Student: A tryptophan in a loop stands out at this site on our target, a C-type cytochrome.

The target's sequence is: MRNHRVTTWLGLLVASQLFLTGCPSTPPSDGTNTPAAPATTAPAETPPAEGAKELPEAEVRAADMDKAKEDFAAAEGTAGAEEVAALTEIPAGSAETVAKGKELFKTNCTTCHGDDAAGDGPAGASLDPPPRNLTAPSEYKYGHLELAIYRTVKYGSEGTGMVGWDGRMSEDEMWAVVHYVRGIQKEG

The starting minibinder is: QNPYVLEAEYLLEQGLPKEAFYTLNEFVHLLYTSEDFRKEYGVEPDEETKEITSSLFKRIQKKLRQQ

In silico complex, binder last:
């Protein structure tokens, strides 16, 4: 049934306007970072235990604003750094936001960072430098606490394959990912 | 050629490398995690598909660096 939803193919007639490709079946992936079919959850042939690594469980960690700002000094001069440095609050993490962040990470981030968040995702060999091991605080280049993670999620990491997600994820979604990533770091 | 890959190539050619990245990222995620997707699109994570996606990610990364 694959060919009937490939509306972007039909755009070869005149590639004149993006909206011409959106009529027949699918908008360009509704932009929610979820596959077009919600039924991708629990397909019969996805036995996750077969050689697949499990994403780490994350701790719910209380942010320390003073430490996060001190840590953020390493990100000076990067995209969005002035905006992020001006923040006065870090949204509180909870078991709910960490769980939401885990789901968003699984959908959007494991392609590069891997099913164990260690930087070994299937797209990782394509990238130079390779994706970071997110569980290892000492490997973070621009700081590893909540403000630094947030900046990188929102604006990406210059000179790498890490794109920013601003405009693709909501603020709440980006903070959920931040709380997950902070929560999987091995004590630090 | 797979419609996700063609769309990502088109977006890249239109000067939209972030959008190309998101499309290709979704393709690779589904390729490795969804048997239904693989059957529906007639794709496997074989060497040919890996080479196509690797090359396209490198082209996307190059464009992102120019911004």
């Amino acid at each position: 049934m694959r060919n009937h939803r490939v509306t972007t193919w039909l755009g070869l007639l005149v590639a004149s306007q993006l909206f011409l490709t959106g009529c027949p079946s699918t908008p360009p992936s509704d932009g929610t970072n979820t596959p077009a079919a919600p039924a991708t959850t629990a397909p019969a042939e996805t036995p996750p235990a077969e050689g697949a690594k499990e994403l780490p469980e994350a701790e719910v960690r209380a942010a320390d604003m003073d430490k996060a700002k001190e840590d953020f000094a390493a990100a000076e001069g990067t995209a969005g750094a002035e905006e992020v440095a001006a923040l006065t609050e870090i949204p509180a993490g909870s078991a709910e936001t960490v769980a939401k962040g885990k789901e968003l990470f699984k959908t959007n981030c494991t392609t590069c960072h891997g099913d164990d968040a260690a930087g070994d995702g299937p797209a990782g060999a394509s990238l130079d430098p390779p994706p970071r091991n997110l569980t290892a605080p000492s490997e973070y280049k621009y700081g590893h606490l909540e403000l630094a993670i947030y900046r990188t999620v929102k604006y990406g990491s210059e000179g790498t394959g890490m794109v920013g997600w601003d405009g693709r994820m909501s603020e709440d979604e980006m903070w959920a990912v931040v709380h997950y990533v902070r929560g999987i770091q091995k004590e630090g | 050629q797979n419609p996700y890959v063609l769309e990502a190539e088109y977006l890249l050619e239109q000067g939209l490398p972030k959008e190309a990245f998101y499309t290709l990222n979704e393709f690779v995620h589904l390729l490795y995690t969804s048997e239904d997707f693989r059957k529906e699109y007639g794709v496997e994570p074989d060497e040919e598909t890996k080479e196509i996606t690797s090359s396209l990610f490198k082209r996307i990364q190059k464009k992102l660096r120019q911004q």

How do they meet?

Tutor: The binder's helix 2 lies against that tryptophan, Trp165, and the target's Val163, Thr111 and Pro122. Helix 4 meets the target around Ala123, Asp128 and Gly159. All the structures and binding effects we discuss are computed, with none measured. Each round edits the working design, the best binder so far, and is compared with it.

Student: What happens with Leu6Val in helix 1 and Asn25His in helix 2?

Tutor: The pair is predicted to be deleterious and is dropped. Position 6 has no stable target contact either way. Asn25 hydrogen-bonds to the target's Asn108 backbone and to Thr111. Histidine keeps the Asn108 bond but only rests against Thr111, so its ring may fit this polar spot less well than the small amide.

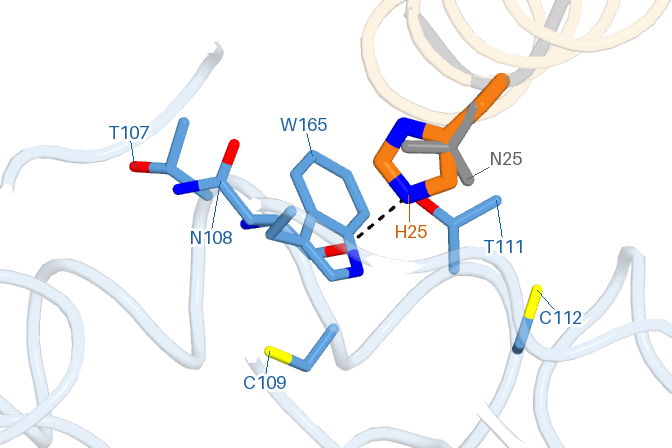
Asn25His, with the old side chain in gray overlaid on the new pose, the new one in orange, and target residues including Asn108 and Thr111 in blue. Throughout, dashed lines are the polar contacts of just the one model drawn; the text counts only contacts that most of the models share.

Student: And Lys58Glu with Gln61Asp, in helix 4?

Tutor: Predicted binding is weaker, so neither stays. Gln61 bonds to the target's Asp128 backbone and lies against Thr160 and Gly161. The shorter aspartate loses the bond and most of that packing, while Glu58 only grazes target Ser126, where lysine sits snugly. Reduced reach or added negative charge near Asp128 could be responsible.

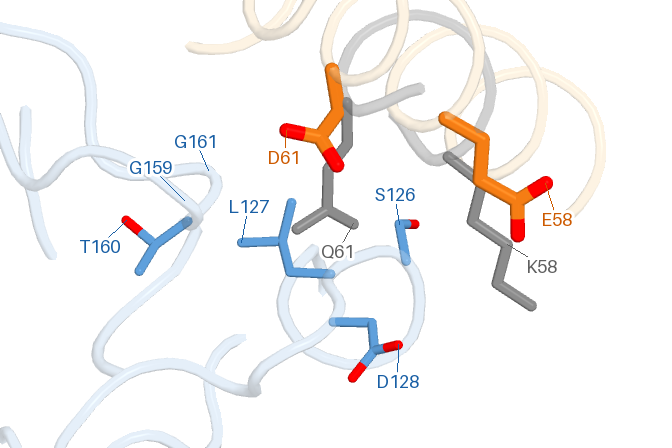
Gln61Asp and Lys58Glu near target Ser126, Asp128, Thr160 and Gly161.

Student: What about His29Asn in helix 2 and Ser55Asp in helix 4?

Tutor: They are predicted to be neutral and are not kept. Asn29 preserves histidine's contact with target Thr107 and adds bonds to the Lys106 and Thr107 backbones, while position 55 stays off the interface. New hydrogen bonds may only repay the cost of displacing water.

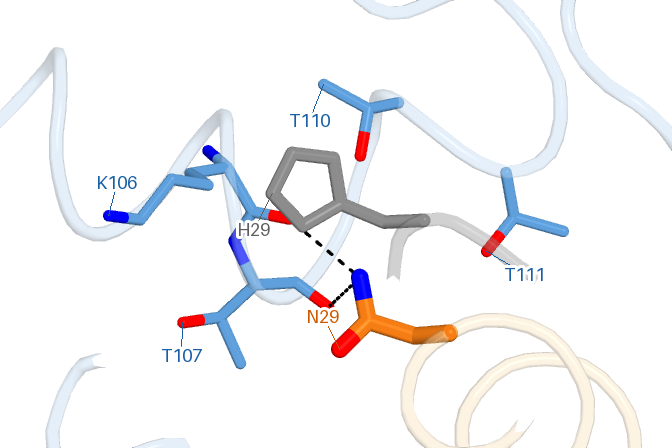
His29Asn beside target Lys106 and Thr107.

Student: How do Glu7Leu, Asn25Glu and Tyr41His fare together?

Tutor: They bring a large predicted loss and are discarded. No reliable binding arrangement emerges, so there are no new contacts to read. Beforehand, Glu7 in helix 1 has no lasting target partner and Tyr41 in helix 3 merely brushes target Val6. That makes disruption of Asn25's bonds the likeliest cause, though it isn't isolated.

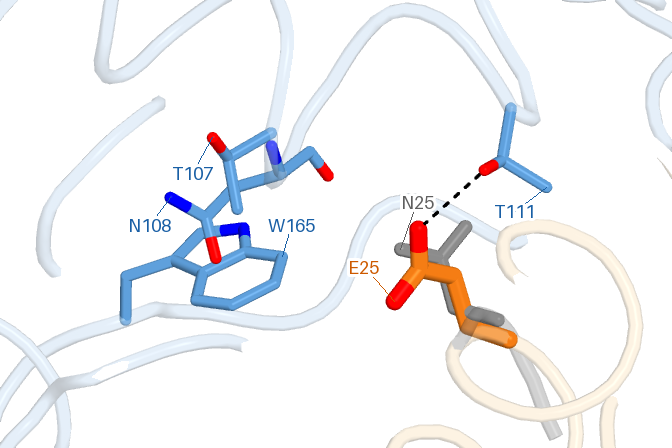
Asn25Glu with target Asn108, Thr111 and Trp165.

Student: And Glu7Lys alone?

Tutor: It comes out about level in the prediction, so the starting design stands. Neither side chain holds on to the target, which probably explains why reversing the charge matters little.

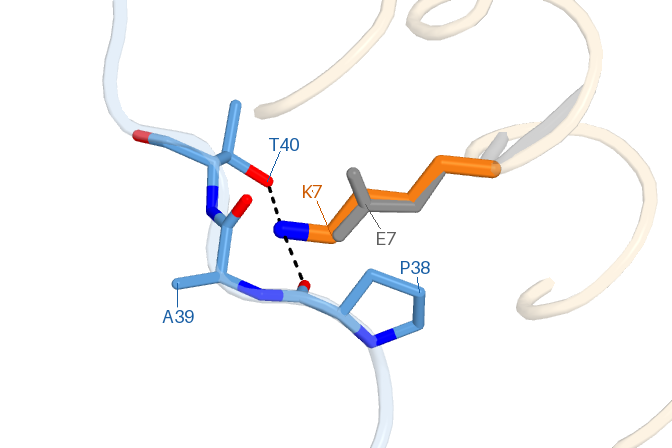
Glu7Lys with target Pro38, Ala39 and Thr40, the old binder overlaid on the new pose.

Student: What does Thr53Tyr do in helix 4?

Tutor: It is predicted to be beneficial and enters the working design. Threonine makes no stable target contact, whereas tyrosine lies against target Pro122 and hydrogen-bonds to its backbone. The longer side chain seems to bridge a gap, and aromatic rings generally pair well with proline.

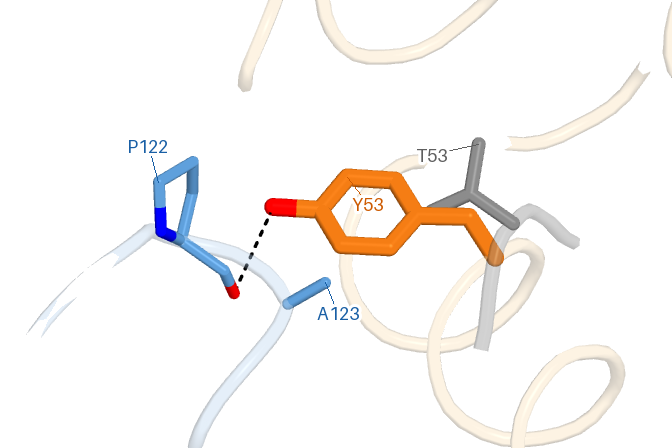
Thr53Tyr beside target Pro122 and Ala123.

Student: What about His29Tyr with Arg65Asn, the latter near the end of helix 4?

Tutor: The pair comes out ahead in the prediction, and both are kept. His29, which by now bonds to the target's Lys106 backbone, gives way to a ring that rests against Lys106 as well as Thr107. Asn65 retains arginine's contacts with target Gly159 but loses the bond to the Asp128 backbone. Broader packing may outweigh the lost bonds, but neither edit can take the credit alone.

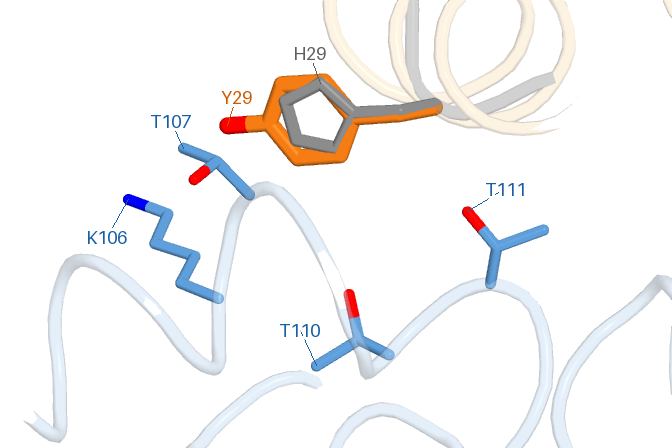
His29Tyr near target Lys106 and Thr107, the old binder overlaid on the new pose.

Student: How does Ser54Asp with Lys58Glu turn out?

Tutor: This helix 4 pair is predicted to be neutral and is left out. Asp54 settles against target Ser126, which Ser54 only skims, while Glu58 largely gives up lysine's contact there. Binder Lys50 also gains a bond to the target's Pro122 backbone. These changes may roughly cancel.

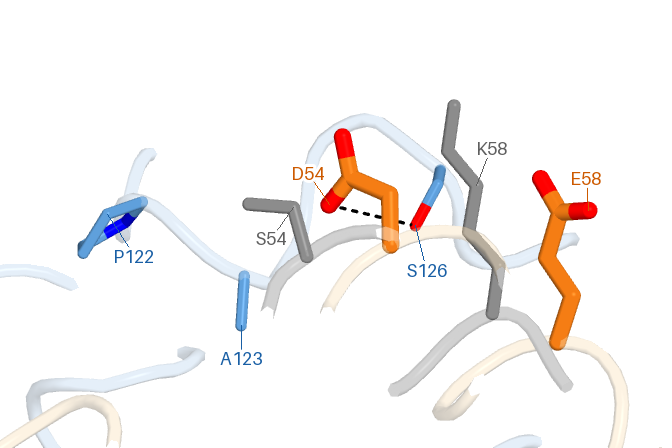
Ser54Asp and Lys58Glu near target Pro122, Ala123 and Ser126.

Student: And Leu30Tyr, Asp46Asn and Lys50Glu?

Tutor: Predicted binding is stronger, and all three join the working design. Tyr30 in helix 2 reaches target Pro43, which leucine does not hold. Binder positions 46, in a loop, and 50, in helix 4, have no lasting target contact before or after. The binder also shifts, so Glu26 forms a salt bridge with target Arg168 and Tyr29 touches and hydrogen-bonds to target Glu45. This wider interface plausibly explains the trio's gain.

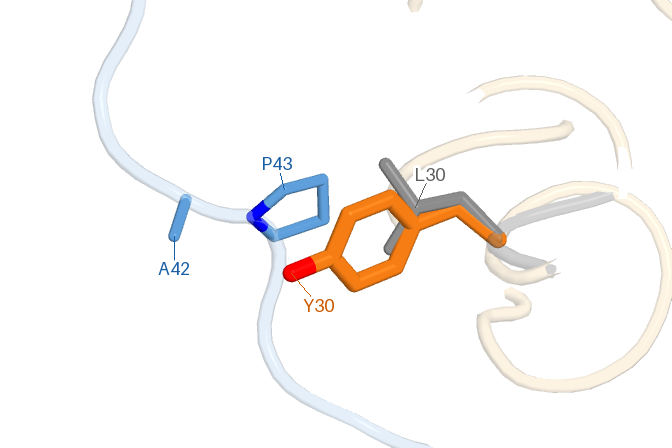
Leu30Tyr beside target Ala42 and Pro43, the old binder overlaid on the new pose.

Student: What comes of Phe37Asn in helix 3 and Phe57Ile in helix 4?

Tutor: A large predicted loss, so both phenylalanines stay. Ile57 still meets target Ala123 and adds Leu127, but Asn37 lets go of target Pro43. Binder Tyr30 loses Pro43 too, and Tyr29 loses target Glu45. Releasing that target loop is the likely cost, though either edit could contribute.

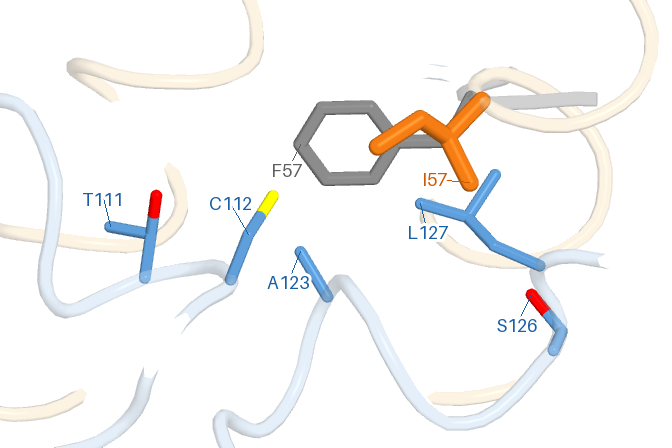
Phe57Ile with target Thr111, Ala123 and Leu127.

Student: And Phe21Ile, in helix 2?

Tutor: It comes out far behind in the prediction and is dropped. Both side chains touch target Val163, so that contact doesn't explain it. However, the binder moves, breaking Thr33's backbone bond with target Thr46 and Tyr53's bond to target Pro122. The flat ring may seat the binder in a way branched isoleucine cannot.

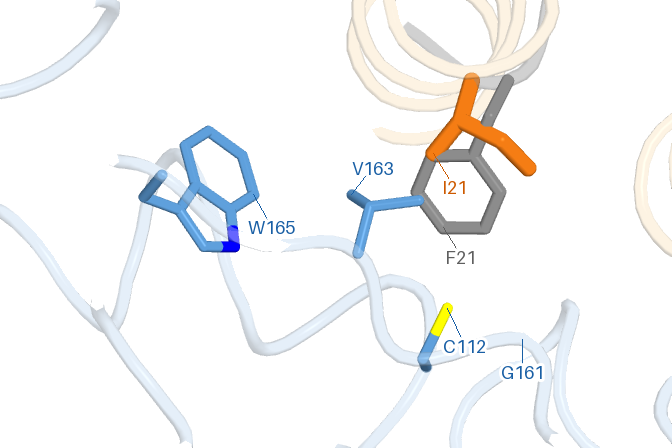
Phe21Ile near target Val163 and Trp165.

Student: What about Phe21Leu with Asn25His?

Tutor: They are predicted to be strongly deleterious, and neither is kept. Phe21's fit against target Val163 and Asn25's bonds to target Asn108 and Thr111 give way to a complex too uncertain to interpret. Given the earlier rounds at these positions, both edits may contribute.

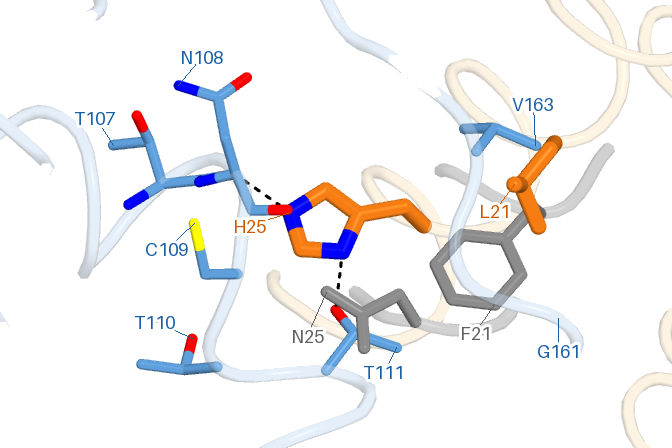
Asn25His and Phe21Leu with target Asn108, Thr111 and Val163.

Student: How does Tyr22Glu fare in helix 2?

Tutor: Predicted binding is far weaker, so tyrosine remains. It lies against the target's Val163, Trp165 and Arg168 and bonds to the Gly164 backbone. With glutamate, the binder has no dependable placement. A negative charge might seem to suit Arg168, but it apparently cannot replace the ring's broad surface.

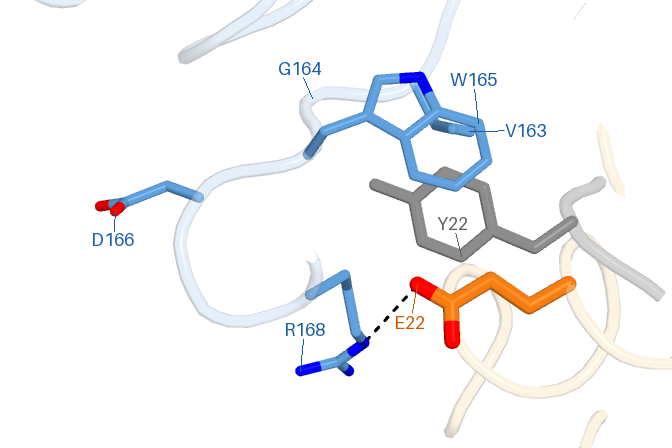
Tyr22Glu with target Val163, Gly164, Trp165 and Arg168.

Student: And Tyr30Ile with Ser34Ala?

Tutor: The pair falls far behind in the prediction and is discarded. Ile30 loses tyrosine's contact with target Pro43. Ala34, in the loop after helix 2, lacks a hydroxyl and loses serine's bond to the target's Ala44 backbone. Binder Glu26 and Tyr29 also part from target Arg168 and Glu45, suggesting that these contacts support one another.

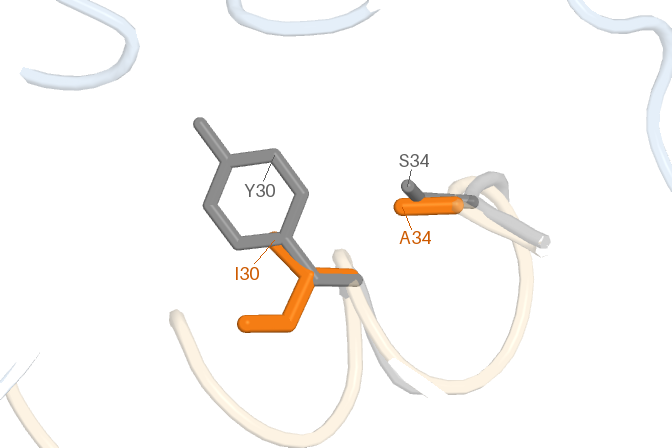
Ser34Ala and Tyr30Ile, the old binder overlaid on the new pose, with no target residue near enough to draw.

Student: What happens with Tyr29Gln and Ser34Asn?

Tutor: There is a large predicted loss, and the working design stands. Gln29 keeps target Thr107 and bonds to Thr110 and Thr111, but abandons Glu45 and Lys106. Asn34 touches target Ala44 without serine's bond. Binder Tyr30 and Phe37 leave target Pro43, and Tyr53 loses its bond to target Pro122. The new polar contacts seem too little compensation.

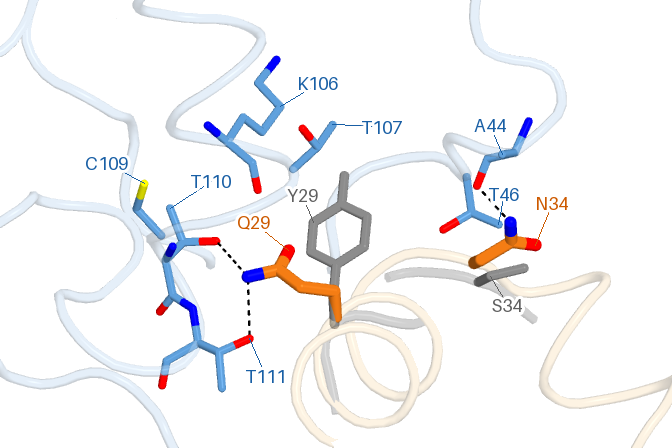
Tyr29Gln and Ser34Asn with target Ala44, Thr107, Thr110 and Thr111.

Student: What about Tyr4Asn, Val28Tyr and Lys58Asn?

Tutor: Together they are predicted to be strongly deleterious, so none stays. Position 4 in helix 1 remains off the interface. Tyr28 in helix 2 keeps valine's contacts with target Thr111 and Pro122, adding Ala123 and a bond to the Pro122 backbone. Asn58 trades packing against target Ser126 for a bond to its backbone. Yet binder Asn25, Tyr29 and Tyr30 lose packing against target Thr111, Glu45 and Pro43, respectively. The bulky ring may lever helix 2 out of place.

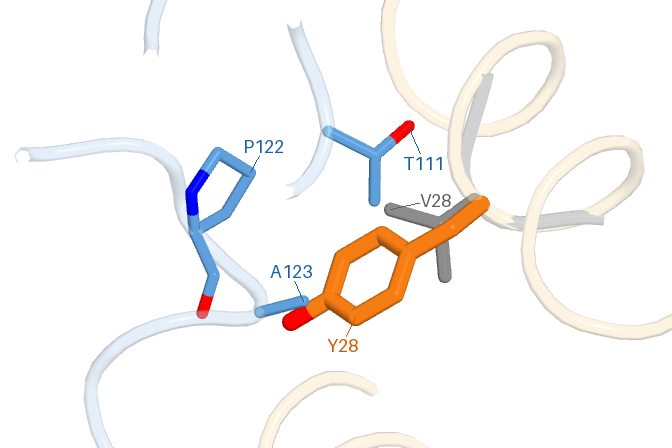
Val28Tyr near target Thr111, Pro122 and Ala123, the old binder overlaid on the new pose.

Student: And Tyr22Gln?

Tutor: Predicted binding is much weaker, and the edit is dropped. Glutamine keeps the contacts with target Gly164, Trp165 and Arg168, even adding a bond to Arg168, but loses Val163. Binder Asn25 also loses a bond to target Thr111, as does Tyr53 to target Pro122. Taken with Tyr22Glu, this suggests that the ring itself matters.

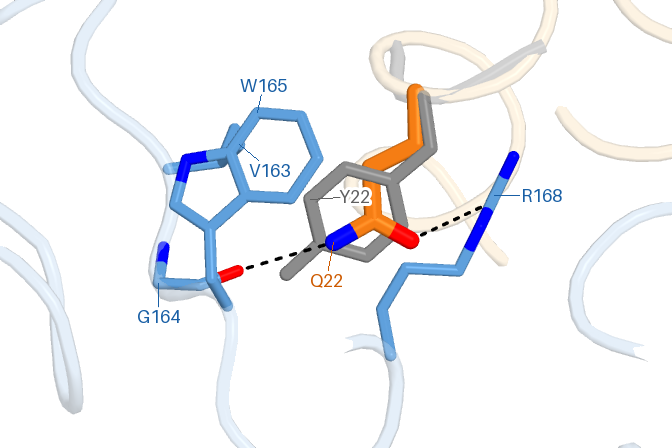
Tyr22Gln beside target Val163, Gly164, Trp165 and Arg168.

Student: Which design is best overall?

Tutor: The one carrying His29Tyr, Leu30Tyr, Asp46Asn, Lys50Glu, Thr53Tyr and Arg65Asn. It comes out far ahead of the start in the prediction, with a confidently modelled interface.

Its sequence is: QNPYVLEAEYLLEQGLPKEAFYTLNEFVYYLYTSEDFRKEYGVEPNEETEEIYSSLFKRIQKKLNQQ

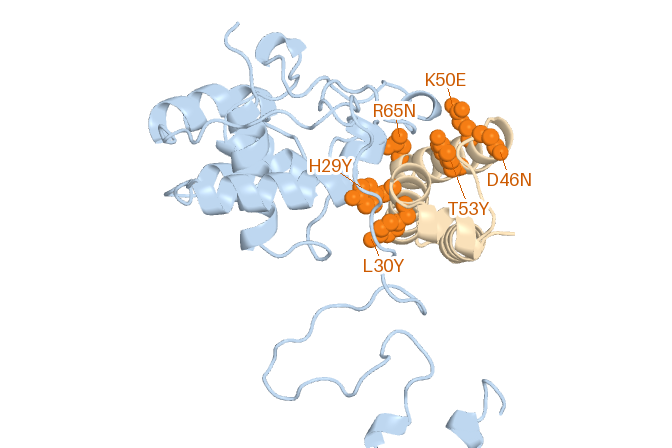
The final complex, with the target pale blue, the binder pale orange, and side chains that differ from the start as orange spheres.

Student: So what does this target want from a binder?

Tutor: The predictions favor aromatic Phe21 and Tyr22 against the target loop bearing Val163 and Trp165, the small amide of Asn25 at target Asn108 and Thr111, and probably a compact Val28 nearby. In helix 4, they favor Tyr53 reaching target Pro122, and probably a long, neutral Gln61 by target Asp128. They also favor holding the target's Pro43 to Thr46 stretch with the rings of Tyr29, Tyr30 and Phe37 and the hydroxyl of Ser34, although that evidence comes from combined edits. They argue against trading these rings for branched or smaller polar side chains, putting histidine or glutamate at binder position 25, and adding local bonds at the expense of contacts elsewhere.